# An antibody Fv against an archaeal DUF1858 domain-containing protein

The target, a DUF1858 domain-containing protein from Archaea: MAKKAAKLITKDMLIGDIVVKYPHAVQVLIENGFHCIGCSISPYETLEQGSAMHGWDEKQFEEIIEAMNKIAEAEVKAQKAMEKKRKI

The starting Fv, numbered sequentially along each chain: VH: EVQLVESGGGLVQPDGSLRLSCAVSGYSEDDFSFDNWIRQTPGKGLEWVASVTSDNLKFYNPSVKGRITISRDGSKNTFYLQMNSLRAEDTAVYYCAKLKLDDDEPPRGVWGQGTLVTVSS VL: DIQLTQSPSSLSASVGDRVTITCRASKSIRGSSIDYLNWYQQKPGRAPKLLIYAADLLESGVPSRFSGSGSGTHFTLTISSLQPEDFATYYCQQNLILPPTFGQGTKVEIK

In silico complex, binder last:
Amino acid sequence: MAKKAAKLITKDMLIGDIVVKYPHAVQVLIENGFHCIGCSISPYETLEQGSAMHGWDEKQFEEIIEAMNKIAEAEVKAQKAMEKKRKI
Amino acid sequence: EVQLVESGGGLVQPDGSLRLSCAVSGYSEDDFSFDNWIRQTPGKGLEWVASVTSDNLKFYNPSVKGRITISRDGSKNTFYLQMNSLRAEDTAVYYCAKLKLDDDEPPRGVWGQGTLVTVSS
Amino acid sequence: DIQLTQSPSSLSASVGDRVTITCRASKSIRGSSIDYLNWYQQKPGRAPKLLIYAADLLESGVPSRFSGSGSGTHFTLTISSLQPEDFATYYCQQNLILPPTFGQGTKVEIK
Repeated sequence: MAKKAAKLITKDMLIGDIVVKYPHAVQVLIENGFHCIGCSISPYETLEQGSAMHGWDEKQFEEIIEAMNKIAEAEVKAQKAMEKKRKI
Repeated sequence: EVQLVESGGGLVQPDGSLRLSCAVSGYSEDDFSFDNWIRQTPGKGLEWVASVTSDNLKFYNPSVKGRITISRDGSKNTFYLQMNSLRAEDTAVYYCAKLKLDDDEPPRGVWGQGTLVTVSS
Repeated sequence: DIQLTQSPSSLSASVGDRVTITCRASKSIRGSSIDYLNWYQQKPGRAPKLLIYAADLLESGVPSRFSGSGSGTHFTLTISSLQPEDFATYYCQQNLILPPTFGQGTKVEIK
């Protein structure tokens, strides 16, 4: 058994992939001034690349990723519950 | 059973301030949730105002332009909407609502009964 | 912002009628596998009550005469046989992106 679950969202993930998989976690990016959701460039950037464009320091960047992961974990639980309900 | 009760509504003059409260009962602190304020204007329908997560992340409708602040106490049992510089268009019934997620079947759409805010000239 | 437009704005119907309400989104509200569209029922003086979530999933305790369908930008709520307690206003709501937005409502009235 894994001793520690892997994070759902990591800094090397493409923003476009995060939007598709965890749309509610992306709201953290919007609230921190990241406005590239839906623009042609943002799907092709990693979170780390986007962080550089917005001038976040390392501590702020880590806090944003942690907040995104908390929302993503809740979203995955909700998605699993919806999928379970649909099997009926 | 999760229940929400709004309070703090009433009559207020333009440019005034008001603080709404939402008392929550039956909530398990193990569950991640969004605490929400939604308002309904006569004839205009429903408009989301603000949300706060159990981890104290805050989200606001751009239409409230920094005049409105959502907050929670440290217990997750009460959350608030501070409204400043009130205008006639802020007249509405204000609902609080809590999204609760769990492993079996997520409860959604739990709303309070609403509190009326009237901004009169 | 994603605008939701409901049709019709109001309707009159009799007990036992089949009622269909539509909701159109200005942009797709489908994520990877879920359409983030909810349906609410609101009676006068009461808060909205969730009926359908994820476009087609029935909330616990809601009668099976209610059903939802659709995907992407076009959604429907159907009441297969209208009952006296179903006279209310119905709202669709998207929860894909901020701000979450609501349709303008559909009032279902007794003939």

Every structure and every effect on binding described here was predicted by computation, not measured.

## Candidate 1

The first candidate combined heavy F34Y with light G31A, N95S and I97S. Heavy F34 had no steady contact, light G31 and I97 grazed target V20 and Q27 respectively, and the backbone of light N95 hydrogen-bonded to target H24.

Modelled in complex with the target, the variant seemed a stronger binder and became the reference. Heavy Y34 brushed target H24 and I71, light S95 kept the backbone bond, and heavy D103 settled against target K77. Light Y36, however, lost its hydrogen bonds to target E75 and Q79, and no single substitution could be credited.

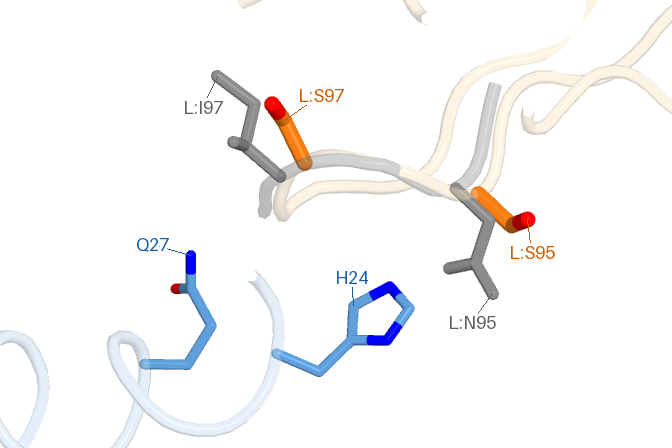
Light N95S and I97S near target H24 and Q27, with old side chains gray, new ones orange and target residues blue. Only one of the repeated predictions is pictured each time, with dashes for its possible hydrogen bonds; the description keeps to bonds found in a majority of the models.

## Candidate 2

Heavy Y34D and F59L came with light I34K and L57Y. Heavy Y34 skimmed target H24 and I71, heavy F59 lay against target Q27 and E31, and light I34 and L57 flanked target M82.

These substitutions yielded a far looser predicted binder, with no reliable placement on the target. Charges introduced beside nonpolar target side chains may have been costly, as may the loss of the heavy F59 ring.

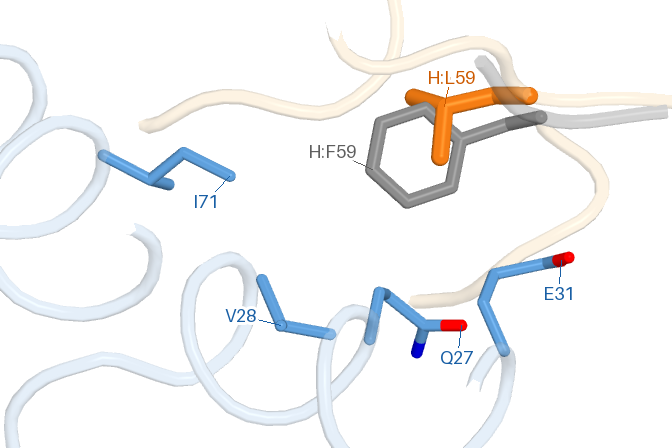
Heavy F59L, laid onto the reference pose, with target Q27, V28, E31 and I71.

## Candidate 3

Heavy K100A altered a CDR-H3 residue without steady target contact, and light I34F a CDR-L1 residue resting on target Q79 and M82.

The pair left the predicted hold looser than the reference's. Light F34 reached further, to target E83 and R86, but heavy L57, L101 and D103 lost their packing on target I71, A74 and K77 respectively. Those heavy-chain losses suggested that heavy K100 supported its loop's shape.

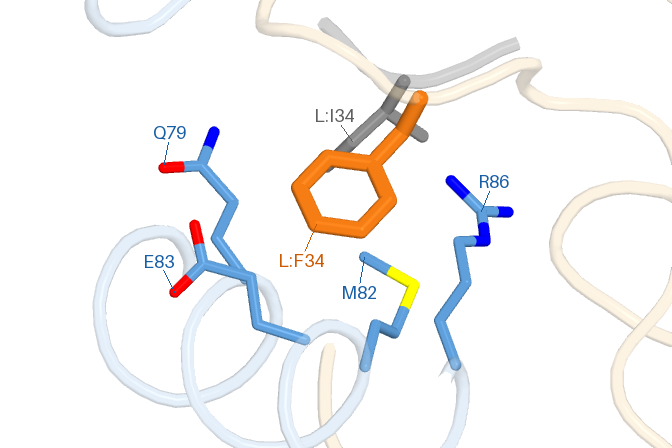
Light I34F with target Q79, M82, E83 and R86.

## Candidate 4

Heavy L57R replaced a leucine lying on target A67 and I71. Light S32L replaced a serine hydrogen-bonded to the backbone of target V20 and K21.

Following these substitutions, the Fv was expected to bind much less tightly, and no dependable complex emerged. Either mismatch could have been responsible: arginine brought charge to a hydrophobic patch, and leucine had no hydroxyl to offer the target backbone.

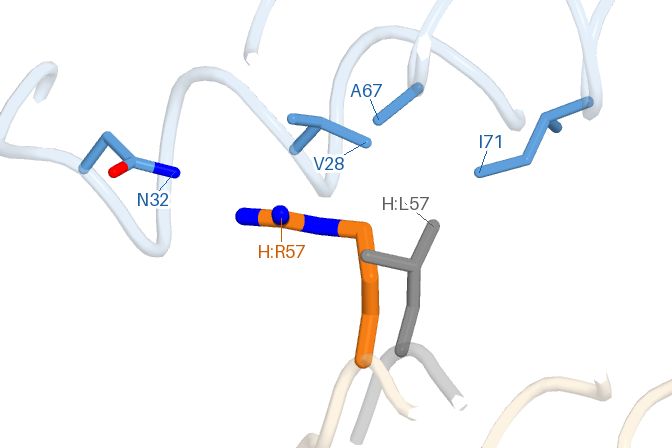
Heavy L57R with target V28, N32, A67 and I71.

## Candidate 5

Heavy F32M and Y34T accompanied light A54Y and D56W. Heavy F32 covered target K70, I71 and A74, with heavy Y34 at the edge of I71. Light A54 bonded to target R86 through its backbone, and light D56 formed a salt bridge with it.

What they produced was far weaker predicted binding, without a credible pose. The heavy chain had lost rings near target I71, while the new light-chain rings may have crowded target R86.

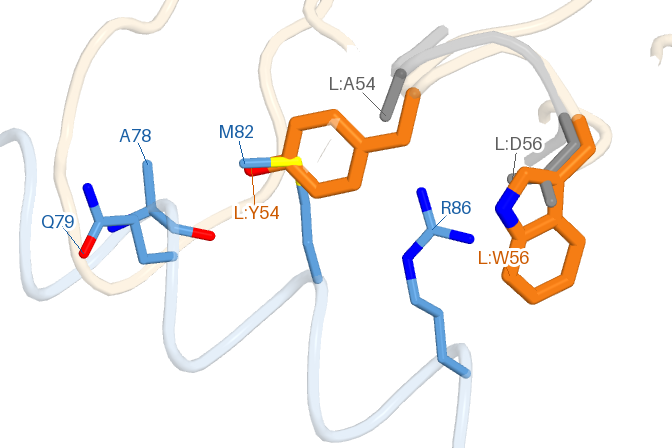
Light A54Y and D56W, laid onto the reference pose, with target A78, Q79, M82 and R86.

## Candidate 6

Heavy Y60H was joined by light Y53L, L57M and L96F. Heavy Y60 grazed target E31, light Y53 and L57 rested on target M82, and light L96 met target P23 and H24.

Against the reference, predicted binding was about equivalent, and nothing was carried forward. Light L53 and M57 still covered target M82, and light F96 stayed on target P23 but lost a backbone bond to H24. These patches apparently accepted different hydrophobic shapes.

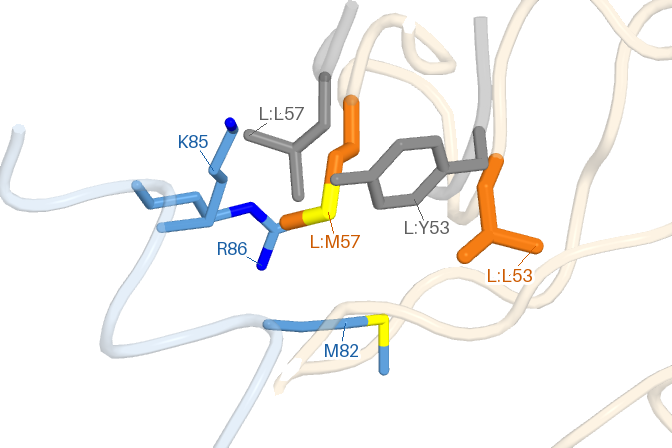
Light L57M and Y53L with target M82, K85 and R86.

## Candidate 7

Heavy Y34Q and D103V came with light Y53G and D56Y. Heavy Y34 bordered target H24 and I71, while heavy D103 lay on target K77 and bonded to K84 through its backbone. Light Y53 touched target M82, and light D56 paired with target R86.

The modelled variant seemed a much weaker binder and could not be placed with confidence. It had given up acids near a lysine- and arginine-rich helix, a side chain covering target M82, and again the ring at heavy 34. Any of these might have mattered.

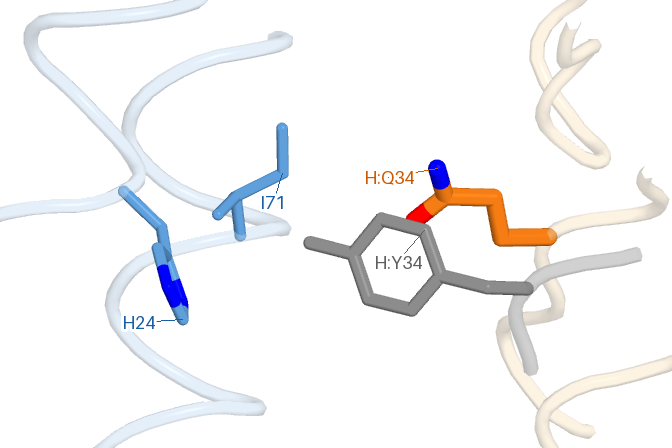
Heavy Y34Q with target H24 and I71.

## Candidate 8

Heavy D103I accompanied light S32D, L57V and L98Y. Heavy D103 had met target K77 and K84, light S32 the backbone of target V20 and K21, light L57 target M82 and R86, and light L98 target Q27.

The set yielded a predicted binder roughly equivalent to the reference and was not retained. The pose was different, however: light D32 formed a salt bridge with target K21, light Y98 reached target P43 and Y44, and heavy I103 moved to target H24, A74 and E75. The tie therefore said little about these residues in the original arrangement.

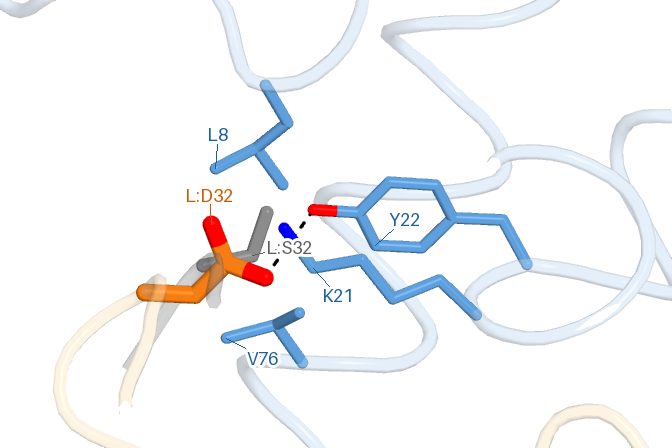
Light S32D with target L8, K21, Y22 and V76, the earlier binder laid onto the new pose.

## Candidate 9

Light I34F, at the position touching target Q79 and M82, was now paired with light E59D, which had no steady contact.

The pair left the predicted hold tighter, giving a new reference. Light F34 again extended to target E83 and R86, and the backbone of light S33 bonded to R86, while light A54 and D56 released it. The broad ring probably suited these long side chains. That would point to heavy K100A as the liability in candidate 3, although light E59D may also have helped here.

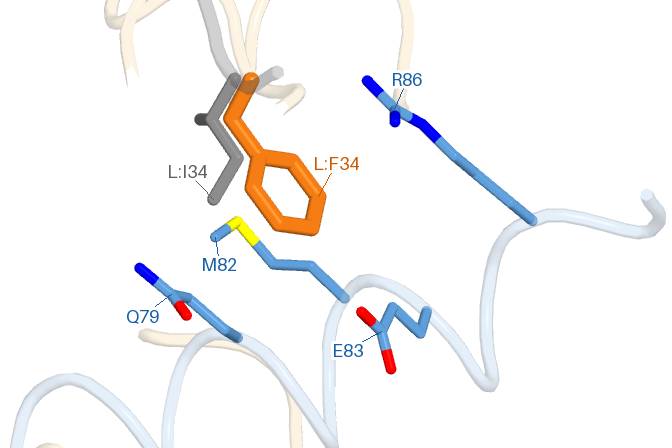
Light I34F beside target Q79, M82, E83 and R86.

## Candidate 10

Heavy Y34Q and D102M were combined with light F34D and L98N. Heavy Y34 skimmed target H24 and I71, and heavy D102 target K77, A78 and A81. Light F34 spanned target Q79, M82, E83 and R86, and light L98 lay on target Q27.

After these substitutions, the Fv was expected to bind far less tightly, and its position was unresolved. Aspartate at light 34 plausibly removed packing and faced repulsion from target E83, though heavy 34 had also lost its ring.

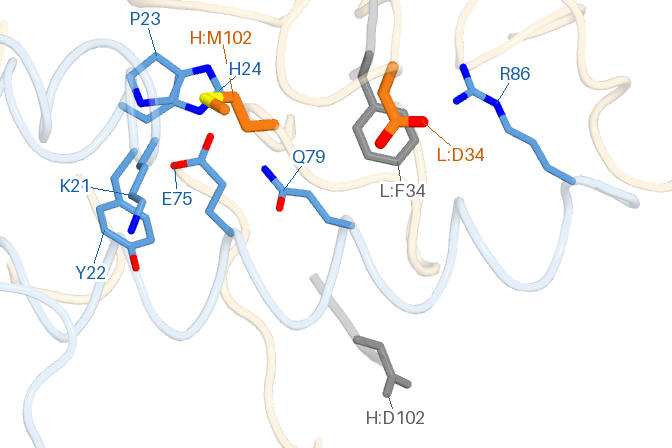
Light F34D and heavy D102M, laid onto the reference pose, with target residues including H24, E75, Q79 and R86.

## Candidate 11

Heavy L101I, E105D and P106V came with the reversion light F34I. Heavy L101 sat on target A74 and A78, heavy E105 and P106 grazed target A81, and light F34 reached from target Q79 to R86.

The result was weaker predicted binding. Heavy I101 kept its contacts, but heavy D103 lost target K77 and K84, and light I34 no longer reached target E83 or R86. Replacing the proline or shortening its neighbour may have disturbed CDR-H3.

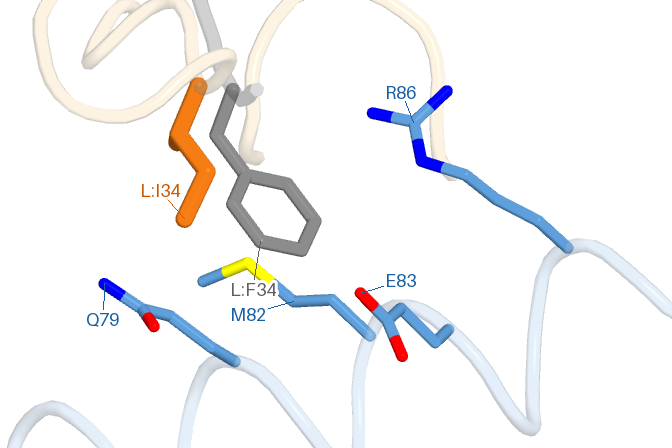
Light F34I with target Q79, M82, E83 and R86.

## Candidate 12

Heavy L101I and light F34I were tested alone, changing the residues on target A74 and A78 and on the Q79 to R86 stretch respectively.

Compared with the reference, computed binding was about the same, and neither was adopted. Light I34 covered less surface, but light D56 regained its salt bridge with target R86, perhaps compensating. The comparison implicated heavy E105D, P106V or both in candidate 11's decline.

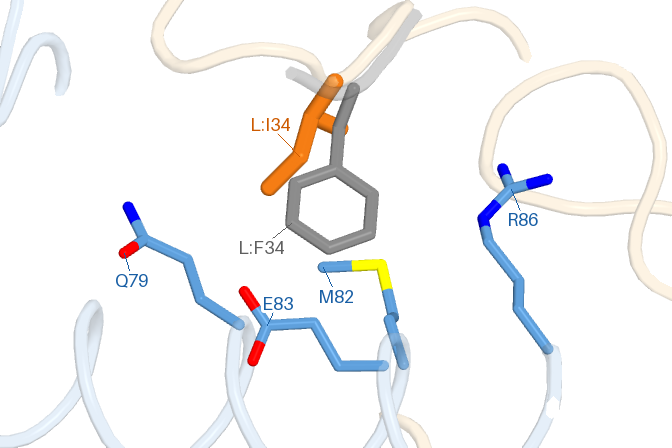
Light F34I beside target Q79, M82, E83 and R86.

## Candidate 13

Heavy D103E, E105I and P106L accompanied light A54Q. Heavy D103 engaged target K77 and K84, heavy E105 and P106 brushed target A81, and light A54 lightly touched target M82 and R86.

In the modelled complex, this variant seemed a weaker binder. Light Q54 packed against target M82, but heavy E103 merely grazed target A81, and heavy I105 and L106 made no steady contact. Since heavy 103 remained acidic, loop geometry appeared to matter beyond its charge.

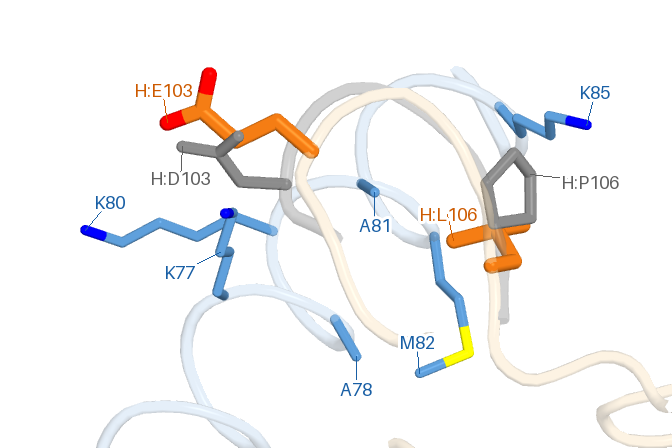
Heavy D103E and P106L with target K77, A78, K80, A81, M82 and K85.

## Candidate 14

Heavy L101I and G109N were combined with light S33G and P100Q. Heavy L101 rested on target A74 and A78, and the backbone of light S33 bonded to target R86. The other positions had no steady contact.

These substitutions yielded a tighter predicted binder, which became the reference. Heavy I101 and light G33 preserved their predecessors' interactions, and heavy N109 and light Q100 added none. The contacts did not explain the gain.

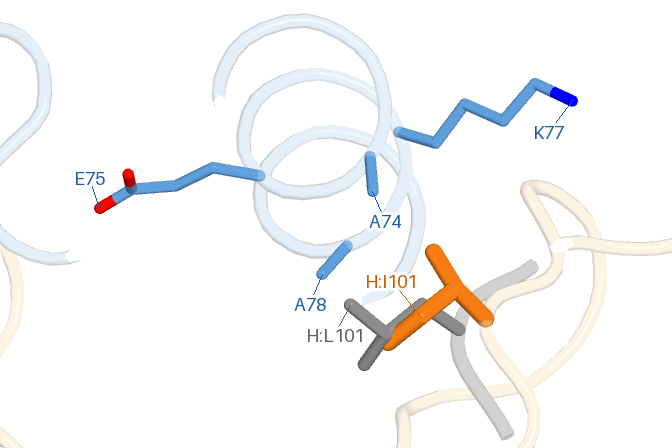
Heavy L101I with target A74, E75, K77 and A78.

## Candidate 15

Heavy F32M and P106L came with light A54T and S95Q. Heavy F32 covered target K70, I71 and A74, heavy P106 skimmed target A81 and K85, light A54 grazed target M82, and light S95 bonded to target H24.

They left the predicted hold far looser. Light T54 gained hydrogen bonds to target R86 as light G33 lost its own, and light Q95 kept its backbone bond. Both heavy M32 and F59 lost target I71, suggesting that methionine could not replace the ring there, although the proline was also gone.

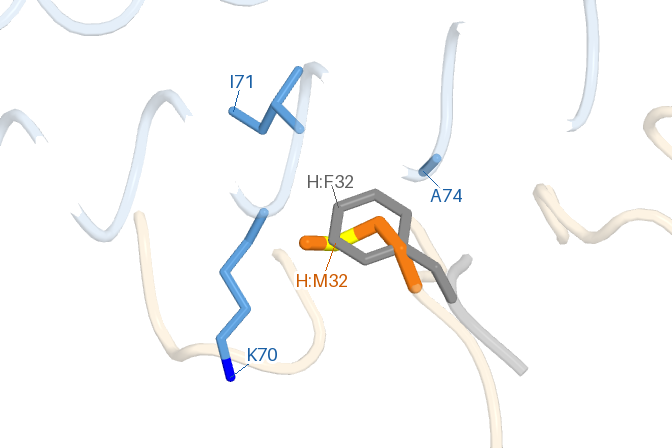
Heavy F32M with target K70, I71 and A74.

## Candidate 16

Heavy Y34F joined light S32W, G33S and L96M. Heavy Y34 brushed target I71, light S32 bonded to the backbone of target V20 and K21, light G33 to target R86, and light L96 lay on target P23.

With these substitutions, the Fv was expected to bind less tightly. Heavy F34 packed on target I71 while heavy F59 lost it, and light W32 retained target K21 but dropped the bond to V20. Tryptophan may have fitted this polar site poorly, though two reversions confounded the comparison.

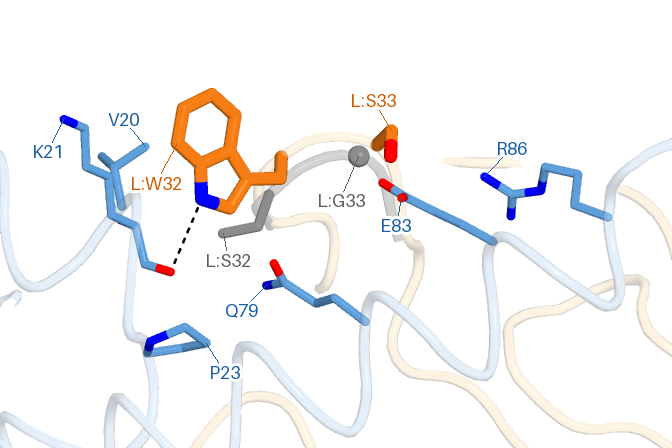
Light S32W and G33S with target V20, K21, P23, Q79, E83 and R86.

## Candidate 17

Heavy P107Q replaced a proline lying on target A78, and light S95T a serine whose backbone bonded to target H24.

They produced essentially unaltered predicted binding, so the reference stood. Heavy Q107 only grazed target M82, but heavy I101 gained target K77, perhaps offsetting the loss. Light T95 kept its bond, as expected of a main-chain interaction.

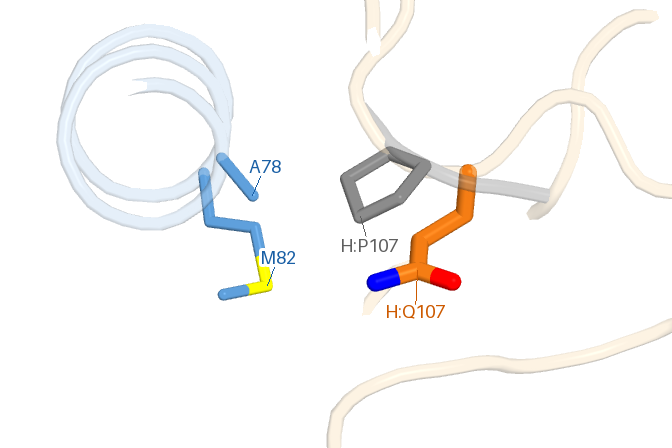
Heavy P107Q with target A78 and M82.

## What the target favored

Candidate 14 was the best design, predicted to bind far better than the start, with a moderately confident interface. It carried heavy F34Y, L101I and G109N, and light G31A, S33G, I34F, E59D, N95S, I97S and P100Q.

Its sequence: VH: EVQLVESGGGLVQPDGSLRLSCAVSGYSEDDFSYDNWIRQTPGKGLEWVASVTSDNLKFYNPSVKGRITISRDGSKNTFYLQMNSLRAEDTAVYYCAKLKIDDDEPPRNVWGQGTLVTVSS VL: DIQLTQSPSSLSASVGDRVTITCRASKSIRASGFDYLNWYQQKPGRAPKLLIYAADLLDSGVPSRFSGSGSGTHFTLTISSLQPEDFATYYCQQSLSLPQTFGQGTKVEIK

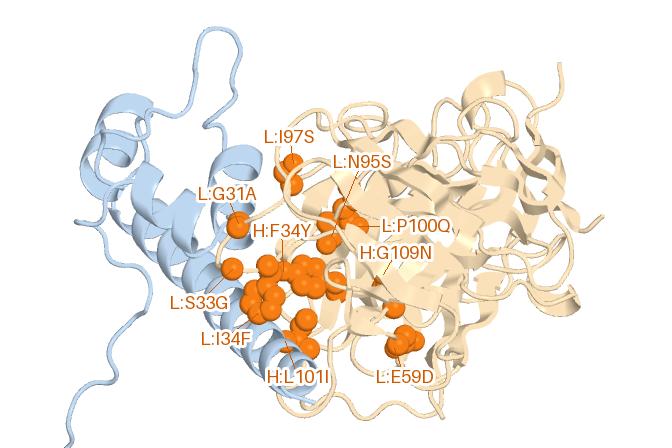
The final complex, with the target pale blue, the binder pale orange and side chains differing from the start as orange spheres.

The predictions favored hydrophobic cover along the target's long C-terminal helix. Heavy F32, L57 and F59 gathered around target I71, leucine or isoleucine at heavy 101 met target A74 and A78, and light F34, Y53 and L57 enclosed target M82. Isoleucine also served at light 34, and light L96 and L98 extended the packing to target P23 and Q27.

Polar contacts completed the modelled interface. The small hydroxyl side chain of light S32 met the backbone of target V20 and K21, light Y36 bonded to target E75 and Q79, and the backbones of light 33 and 95 engaged target R86 and H24. Heavy D103 and D104 faced target K77 and K84, and heavy K65 paired with target E31.

The predictions disfavored losing the rings at heavy 32 and 34, placing charge at heavy 57 or light 34, adding bulk at light 32 or 54, and altering heavy K100 or the E105–P106 pair. Each warning came from combined substitutions, so it applied more firmly to the combination than to any one residue.